# Fitting an antibody to a clostridial BRCT domain, edit by edit

Near the far end of this target, a tryptophan sits on a helix and offers a broad, greasy, aromatic face to anything that docks there. Around it the surface is mixed: leucines close to the chain's end, acidic side chains along the same helix, and a separate basic patch of lysines and an arginine. A binder has to satisfy all three.

The target is a BRCT domain-containing protein from Clostridium sardiniense. BRCT domains are best known as modules for protein-protein contacts, often in DNA repair. The binder is an antibody Fv, a paired heavy and light variable domain. Everything below, structures and binding outcomes alike, was computed from predicted models; none of it has been measured.

Target sequence: MENNICKNIFDGKVIVFTGTMRESISKMREIAVNYGAKTPKAVSTRTNLVVVGKNPGKKLTKARELRIDVISEDEFWEKLSL

Starting design: VH: QVQLQQSGPELVRPGASVKMSCKASGYRLRVVLMHWVKQRPGQALEWIGMIIFVSGTTTLNQKFRGKATLNVDKSSNTAYMQLSSLTSEDSAVYYCARLLLRRAYWGQGTTLTVSS VL: DIQMTQSPASLSASVGETVTITCRASENIYDYLTWYQQKQGKSPQLLVYNADNLAEGVPSRFSGSGSGTQFSLKINSLQPEDFGGYFCQHDKGFSWTFGGGTKLEVK

Predicted complex (target, then binder):
Amino acid sequence: MENNICKNIFDGKVIVFTGTMRESISKMREIAVNYGAKTPKAVSTRTNLVVVGKNPGKKLTKARELRIDVISEDEFWEKLSL
Amino acid sequence: QVQLQQSGPELVRPGASVKMSCKASGYRLRVVLMHWVKQRPGQALEWIGMIIFVSGTTTLNQKFRGKATLNVDKSSNTAYMQLSSLTSEDSAVYYCARLLLRRAYWGQGTTLTVSS
Amino acid sequence: DIQMTQSPASLSASVGETVTITCRASENIYDYLTWYQQKQGKSPQLLVYNADNLAEGVPSRFSGSGSGTQFSLKINSLQPEDFGGYFCQHDKGFSWTFGGGTKLEVK
């Protein structure tokens, strides 16, 4: 019986990644999906969270317009621990 | 507090393989990824690669393809690195490391000596 | 692949002097540059993150500067404990590259 309660830290979350990051965005998405997220490329009204690196461009602007929560790359890692 | 504890020193013969470990410990710790680094005596650090714990996905420095293999055990928060076909060029200290914004975590290093 | 060129490779200085070590990246790495101190036989210790931010507990005589492709570590008024190894690292993307290192020795 698998009891991975922490495995679902992002369950029900739709997360968009944008900008230049220390880790590649494709790996960031892979990690988020493995912890329960959906990671579409575009920001929409379904988006719960936008994770931004350097020079995030229009995706950040759209997130602000839609009043979607925005966190930094470093804050994303803090949610996951190490 | 978070600590990276590496396995002890290894003395091996050329042509053999060796497997070393890096265990992360800390309160309620979820380990997401780990980097591995090589340092020969008196020389600069070389990045070997990284592994994502949840998926086992690796990215290796081209120089170490065919030399290093990275694995993880998610349940014990332990990363492993195997080095194959050992030569004297593989004699070095090997570190596991994790760099976050304001913090860097480095293991104490595992010394590998390849001696005939 | 991003190359990091660090200079000088070695440096002799006296206690009380000010020294500067430089790193150059082969392409724009923004501020994704880290400086470490490494004493012989020890693991690296973080000095500066994101090019110009001192890590906790690092004396204010250390300072980092630069962005893009040119970066410097400055040590004002050298103390005896400052002699040892120093190196930079970029962490842009999913790979790391280290500078060649600088050995700071007492004159």

Binder residues carry the prefix H: (heavy) or L: (light), and are numbered sequentially along each chain. Residues without a prefix belong to the target.

The tryptophan is W77. In the starting model H:V32, H:L33 and H:L100 packed against it. The first heavy-chain loop, CDR-H1, also ran along L80 and L82, with H:R30 reaching Y35. The light chain covered the basic patch: L:D31 paired with K54, L:D91 paired with R22, and L:Y32 lay across both neighborhoods.

## M to V at H:50, T to L at H:59, L to Y at H:100

The first design carried three substitutions. In CDR-H2, H:M50 packed on K27 and H:T59 hydrogen-bonded to the same lysine. In CDR-H3, H:L100 rested on W77.

Predicted binding was weaker, so the starting design remained the working design. H:Y100 spread over W77, E78 and S81, but H:V50 and H:L59 both lost K27. A likely factor is that leucine cannot hydrogen-bond to a lysine as threonine can, though the three changes were not separated.

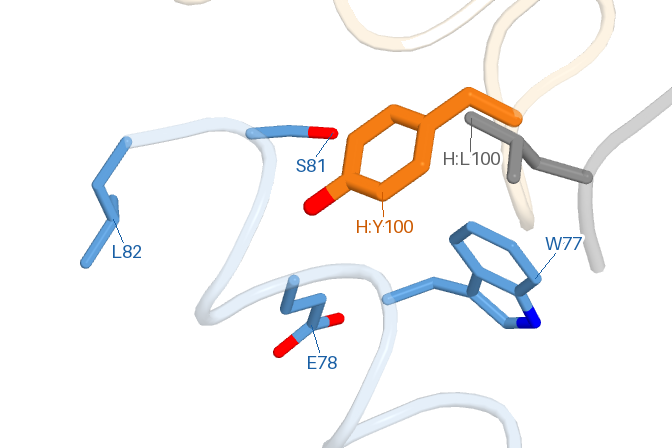
H:L100 (gray) and its replacement Y (orange) beside target residues W77, E78, S81 and L82 (blue). These views use one predicted model apiece and draw its polar contacts as dashes; some don't hold up in repeat predictions, and the text doesn't count them.

## R to N at H:30

H:R30, in CDR-H1, packed on Y35 and L80. Its side chain hydrogen-bonded to the backbone of L80, and its own backbone paired with L82. This design exchanged it for the shorter, uncharged asparagine.

Predicted binding was about the same, and the working design was kept. H:N30 still hydrogen-bonded to the backbone of L80, added a hydrogen bond to Y35 and packed on C6 and Y35. Asparagine is also polar, which may be why the loss of length and charge cost so little.

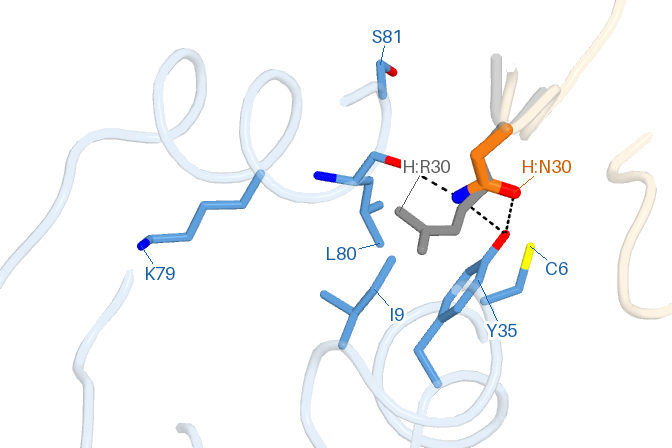
R to N at position H:30, with target residues C6, I9, Y35, K79, L80 and S81.

## Y to W at L:32

L:Y32, in CDR-L1, hydrogen-bonded to the backbone of T20 and packed on M21, R22 and K54. Tryptophan replaced it, a larger aromatic ring system.

Predicted binding was stronger, and L:W32 was carried into the working design. The hydrogen bond to T20 disappeared, but the new side chain packed on T20, M21, R22 and K54. As this was the only substitution, the gain belongs to it; a wider aromatic surface against those side chains is the probable reason.

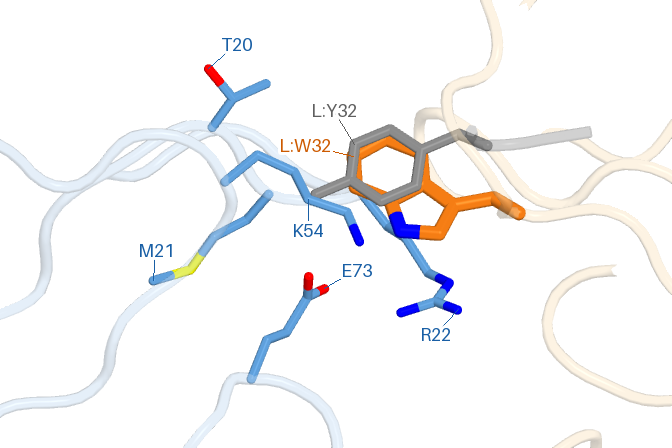
Y to W at position L:32, with target residues T20, M21, R22, K54 and E73.

## R to M at H:30, N to R at L:50

In the new working design H:R30 touched I9 and Y35, and its side chain hydrogen-bonded to the backbones of C6 and L80. L:N50, in CDR-L2, hydrogen-bonded to R22 and D74. Here methionine took the first position and arginine the second.

The prediction was weaker binding, and neither change was kept. H:M30 packed on C6, Y35 and L80 but made no hydrogen bonds there. L:R50 formed a salt bridge with D74 while placing its positive charge close to that of R22. Either the lost polar contacts or the like charges could have contributed.

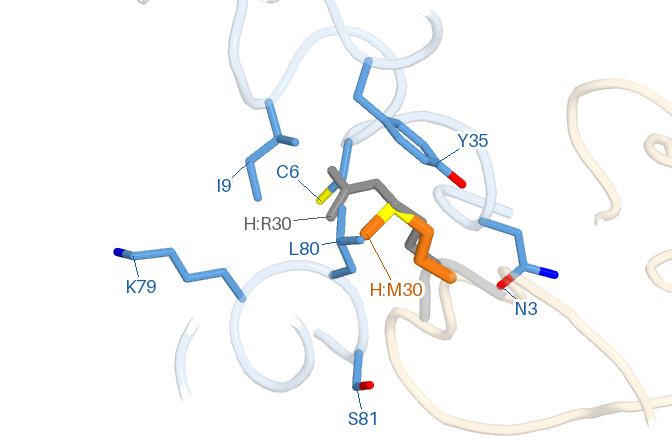
R to M at position H:30, with target residues N3, C6, I9, Y35, K79, L80 and S81.

## R to N at H:28

H:R28, at the start of CDR-H1, packed on I5 near the beginning of the target chain. This design put asparagine there.

Predicted binding did not move appreciably, and the working design stood. H:N28 still packed on I5. Elsewhere H:R102 gained a salt bridge with E78, while several framework and CDR-H1 contacts with L82 fell away. With its one contact preserved, the arginine's charge seems to matter little here.

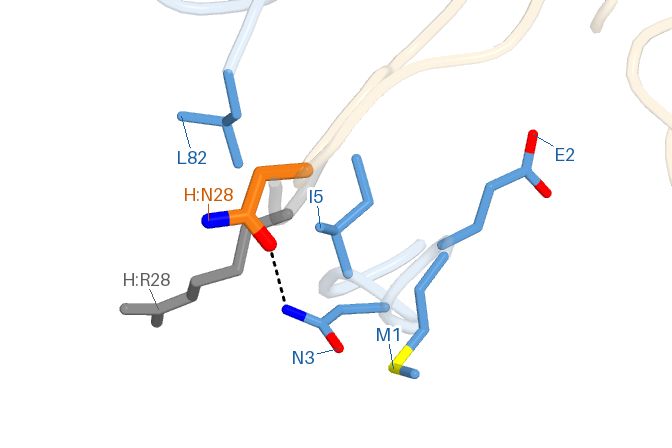
R to N at position H:28, with target residues M1, E2, N3, I5 and L82.

## F to I at L:94

L:F94, in CDR-L3, packed on E23 and W77. Isoleucine is also greasy, but smaller and not aromatic.

Predicted binding again came out level, and L:F94 stayed. L:I94 only grazed E23 and lost W77, while H:V32 picked up I31 and H:I52 picked up K27. Those gains may have offset the loss.

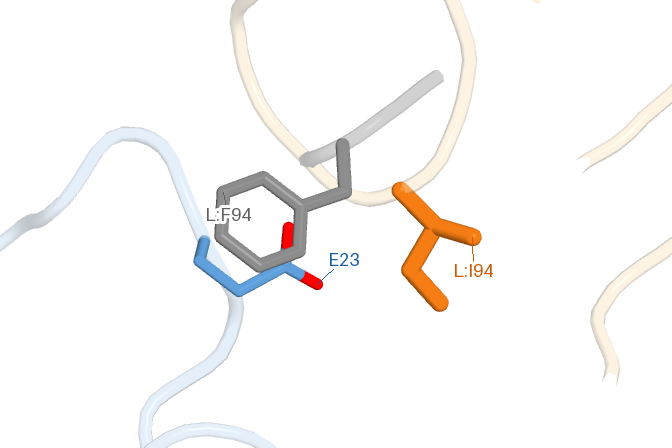
F to I at position L:94, with target residue E23.

## L to F at H:29, L to P at H:101

H:L29, in CDR-H1, packed on L82. H:L101, in CDR-H3, packed on D74 and E78. The first became phenylalanine and the second proline.

Predicted binding was stronger, and both substitutions joined the working design. H:F29 reached S81 as well as L82, and H:P101 added W77 to its two acidic neighbors. H:R98 also gained a hydrogen bond to S81. Broader greasy contact is a reasonable explanation, but the pair was tested together, so neither can claim the gain.

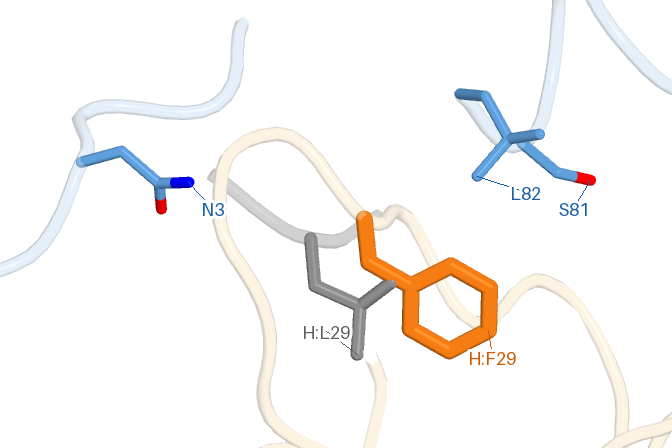
L to F at position H:29, with target residues N3, S81 and L82.

## V to Y at H:32, R to K at H:102

H:V32 packed on L80 from the middle of CDR-H1. H:R102, in CDR-H3, came only lightly near E78. Tyrosine and lysine took their places.

This design was predicted to bind more weakly and was set aside. H:K102 behaved much as the arginine had. H:Y32 gained plenty: packing on I9, Y35 and L80, and a hydrogen bond to the backbone of L82. Yet H:F29 lost S81, and H:R30 lost I9 and Y35. The bulkier side chain may have crowded its neighbors.

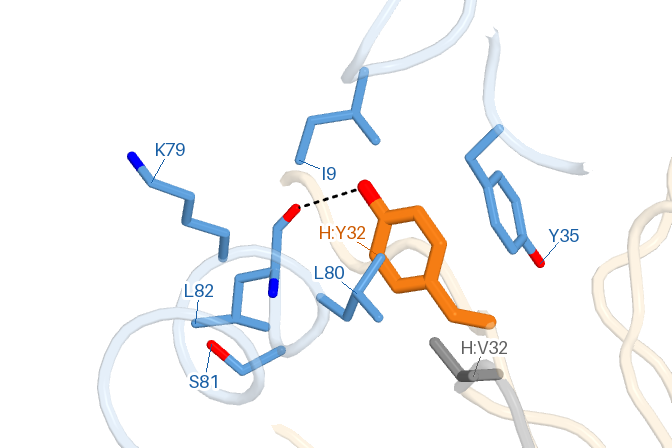
V to Y at position H:32, with target residues I9, Y35, K79, L80, S81 and L82.

## Y to F at H:105, N to R at L:50

H:Y105, in CDR-H3, had only a faint contact with L82. L:N50 hydrogen-bonded to R22 and D74. This design tried phenylalanine at the first and returned to arginine at the second.

Predicted binding was essentially unchanged, and the working design continued as before. H:F105 had no steady contact. L:R50 again paired with D74, now near the positive charges of both R22 and K54. Attraction and repulsion may roughly cancel, which would make this arginine tolerable without being useful.

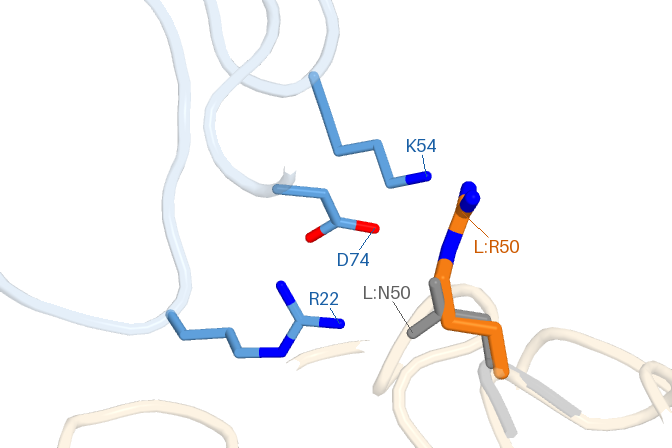
N to R at position L:50, with target residues R22, K54 and D74.

## G to K at H:26, D to L at L:91

H:G26, at the edge of CDR-H1, hydrogen-bonded to N3 through its backbone. L:D91, in CDR-L3, held a salt bridge with R22. The replacements were lysine and leucine.

Weaker predicted binding followed, and both original residues were retained. H:K26 lost its contact, L:L91 merely brushed R22, and H:F29 let go of S81 and L82. Leucine has no charge to offer an arginine, a plausible part of the cost, though the lysine was not tested separately.

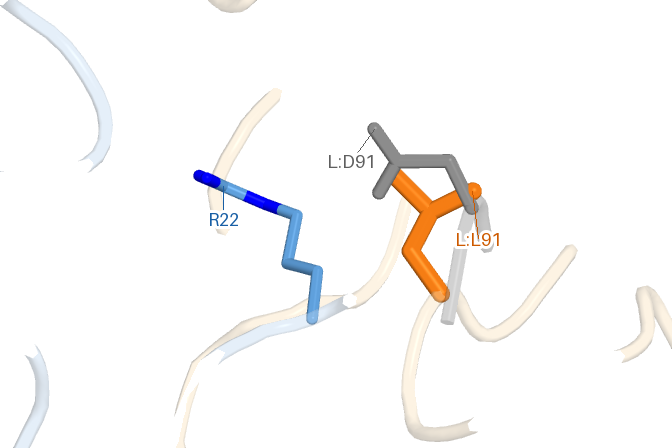
D to L at position L:91, with target residue R22.

## R to S at H:30

By now H:R30 packed on I5, I9, Y35, L80 and S81, hydrogen-bonded through its side chain to the backbones of C6 and L80, and paired backbone to backbone with S81. Serine, small and polar, replaced it.

Predicted binding was weaker, and the arginine stayed in the working design. H:S30 made only light contact with Y35, L80, S81 and L82, and its hydrogen bonds were gone. Serine is polar but probably too short to replace what was lost.

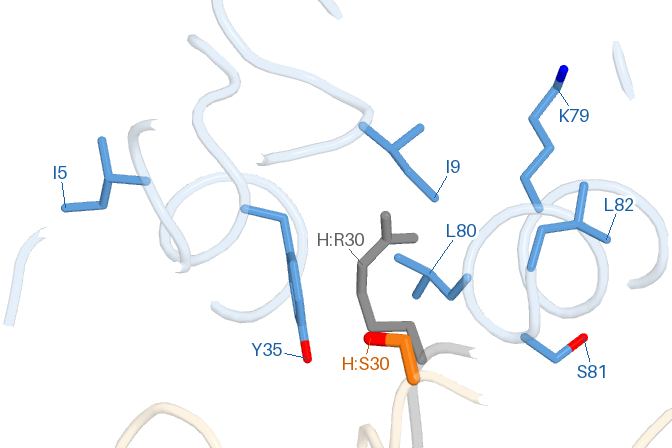
R to S at position H:30, with target residues I5, I9, Y35, K79, L80, S81 and L82.

## R to F at H:28

H:R28 now had just faint contacts with N3, I5, S81 and L82. Phenylalanine swapped its charge for a greasy ring.

The design was predicted to bind more weakly, so H:R28 remained. H:F28 did no more than graze S81, and H:F29 next door lost its packing there. A large greasy side chain that finds no greasy partner has little to offer, which may be the reason.

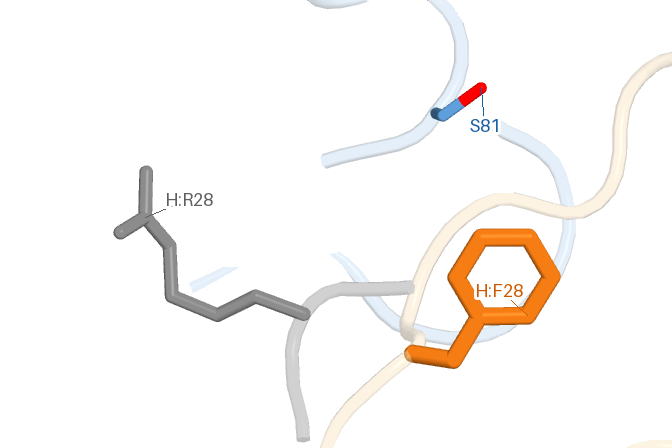
R to F at position H:28, with target residue S81.

## R to M at H:30, F to E at L:94

Methionine returned at H:30, where the arginine held its wide set of contacts. It came with glutamate in place of L:F94, which packed on E23, I31 and W77.

Predicted binding was weaker, and the working design was unchanged. H:M30 kept I5, I9 and Y35 but no hydrogen bonds. L:E94 had no steady contact, understandable for a negative charge set near E23. H:R102 gained a salt bridge with D74, evidently not enough to compensate.

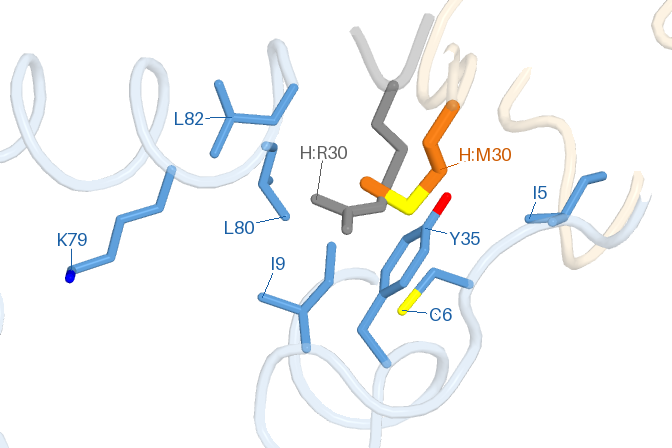
R to M at position H:30, with target residues I5, C6, I9, Y35, K79, L80 and L82.

## R to N at H:28, R to N at H:30, Y to N at L:30

Three asparagines came together here. H:R28 had faint contacts, H:R30 had many, and L:Y30, in CDR-L1, packed on T20 and K54.

Predicted binding was about the same, and none of the three was adopted. H:N30 kept a hydrogen bond to the backbone of L80 and the backbone pairing with S81. L:N30 held K54 but not T20. Two arginines were gone without a predicted penalty, in keeping with asparagine's ability to supply polar contacts at H:30.

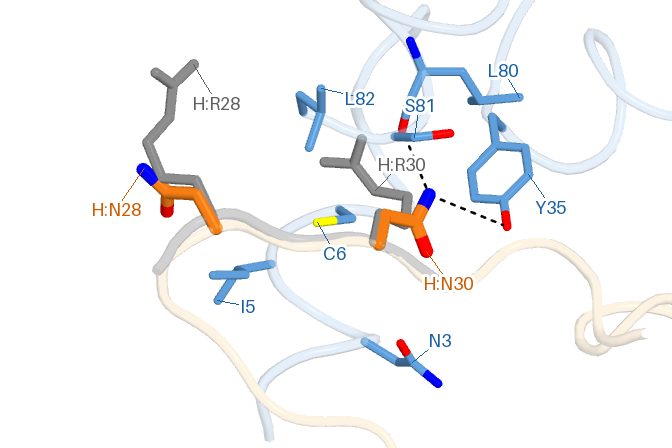
R to N at positions H:30 and H:28, with target residues N3, I5, C6, Y35, L80, S81 and L82.

## Y to F at H:27, P to I at H:101, N to S at L:50

H:Y27 barely met N3. H:P101 packed on D74, W77 and E78, and L:N50 hydrogen-bonded to R22 and D74. Phenylalanine, isoleucine and serine replaced them.

Predicted binding was far weaker, and the working design held. The modelled antibody shifted on the target. H:I101 packed on R22, D74 and W77 but lost E78, and L:S50 kept R22 but lost D74. The shorter serine may explain that last loss; the contacts do not show which substitution moved the antibody.

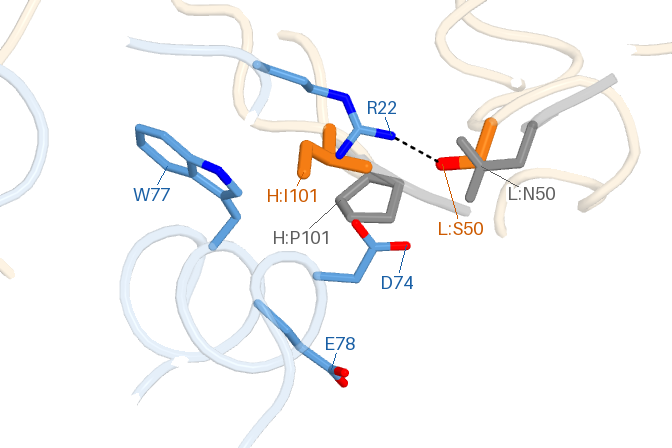
P to I at position H:101 and N to S at position L:50, with target residues R22, D74, W77 and E78.

## V to S at H:54

H:V54, in CDR-H2, packed on N34 and Y35. Serine is slightly smaller and much more polar.

On its own, this substitution gave weaker predicted binding, and the valine was kept. H:S54 gained a hydrogen bond to Y35 and still packed on it, but left N34, and H:F29 lost both S81 and L82. Reduced greasy contact beside the tyrosine probably outweighed the new hydrogen bond.

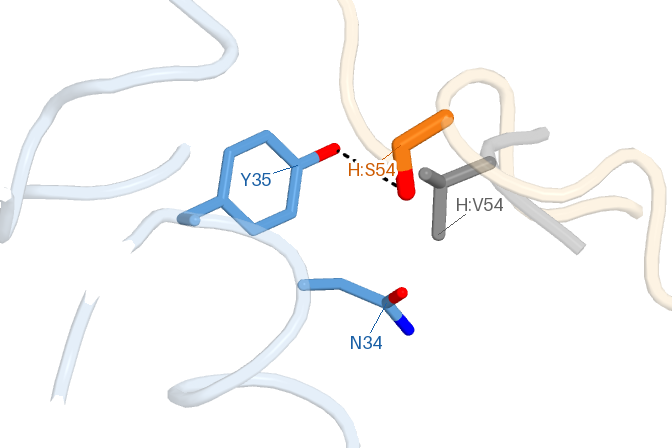
V to S at position H:54, with target residues N34 and Y35.

## R to N at H:30, I to E at H:52, G to N at L:93

Asparagine was tried once more in place of H:R30 and its broad contacts. Alongside it, H:I52, in CDR-H2, had no steady contact and became glutamate. L:G93, in CDR-L3, paired backbone to backbone with R22 and became asparagine.

Predicted binding was stronger, and all three substitutions entered the working design. H:N30 packed on C6 and S81, and kept its hydrogen bonds to the backbones of L80 and S81. H:E52 formed a salt bridge with K27, L:N93 preserved the pairing with R22, and H:R102 gained a salt bridge with D74. Opposite charges meeting at K27 are an attractive explanation, but the three were never separated.

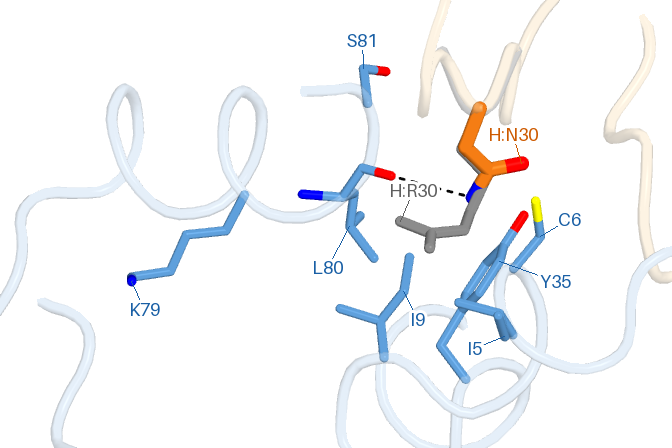
R to N at position H:30, with target residues I5, C6, I9, Y35, K79, L80 and S81.

## V to W at H:32, N to K at L:93

H:V32 packed on Y35 and L80, and L:N93 kept its backbone pairing with R22. This design introduced tryptophan and lysine.

Predicted binding was far weaker, and neither substitution was kept. H:W32 touched more of the target, adding I31 and W77, and L:K93 preserved the backbone pairing. But H:L33 lost W77, H:P101 lost R22, and H:R102 lost its packing on D74. As with tyrosine, excess bulk at H:32 may disturb the surrounding fit, though the lysine could also have contributed.

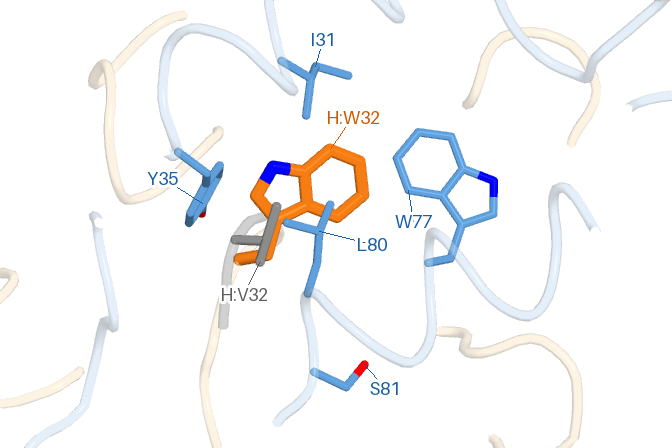
V to W at position H:32, with target residues I31, Y35, W77, L80 and S81.

## The best design

The best design overall was the one carrying N at H:30, E at H:52 and N at L:93, on top of W at L:32, F at H:29 and P at H:101. Its predicted binding was far stronger than that of the starting design.

Final design: VH: QVQLQQSGPELVRPGASVKMSCKASGYRFNVVLMHWVKQRPGQALEWIGMIEFVSGTTTLNQKFRGKATLNVDKSSNTAYMQLSSLTSEDSAVYYCARLLPRRAYWGQGTTLTVSS VL: DIQMTQSPASLSASVGETVTITCRASENIYDWLTWYQQKQGKSPQLLVYNADNLAEGVPSRFSGSGSGTQFSLKINSLQPEDFGGYFCQHDKNFSWTFGGGTKLEVK

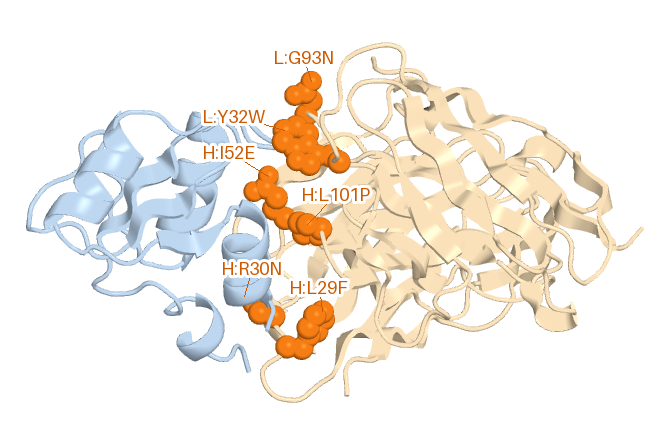
The whole final complex, target pale blue and binder pale orange, with side chains that differ from the start shown as orange spheres.

## What this target wants from a binder

The predictions favor a binder that treats the site as three zones. Around W77, L80 and L82, they favor greasy side chains of fitted size. H:L33, H:L100 and H:P101 cover the tryptophan, while H:F29 reaches L82. H:V32 should probably stay small, since both designs with a large aromatic there were predicted to be weaker, although each carried a second change. H:V54 is best left greasy beside Y35; serine alone was predicted to weaken binding.

At H:30, the side chain should be able to hydrogen-bond to the target's backbone. Arginine and asparagine both managed this. Serine alone was predicted to be weaker, as were both designs with methionine, though those had partners. At H:28, asparagine was tolerated and phenylalanine was not favored.

Over the basic patch, the clearest lesson is a broad aromatic at L:32, where tryptophan improved the prediction by itself. Acidic residues suit the lysines and arginine: L:D31 with K54, L:D91 with R22 and, more tentatively, H:E52 with K27. L:N50 bridges R22 and D74; arginine there gave no predicted benefit, and serine appeared only in a much weaker combination.

What to avoid, then, is bulk at H:32, loss of polar reach at H:30, and giving up the acid that faces R22. More contacts did not always mean stronger predicted binding: several substitutions gained contacts of their own while their neighbors lost theirs.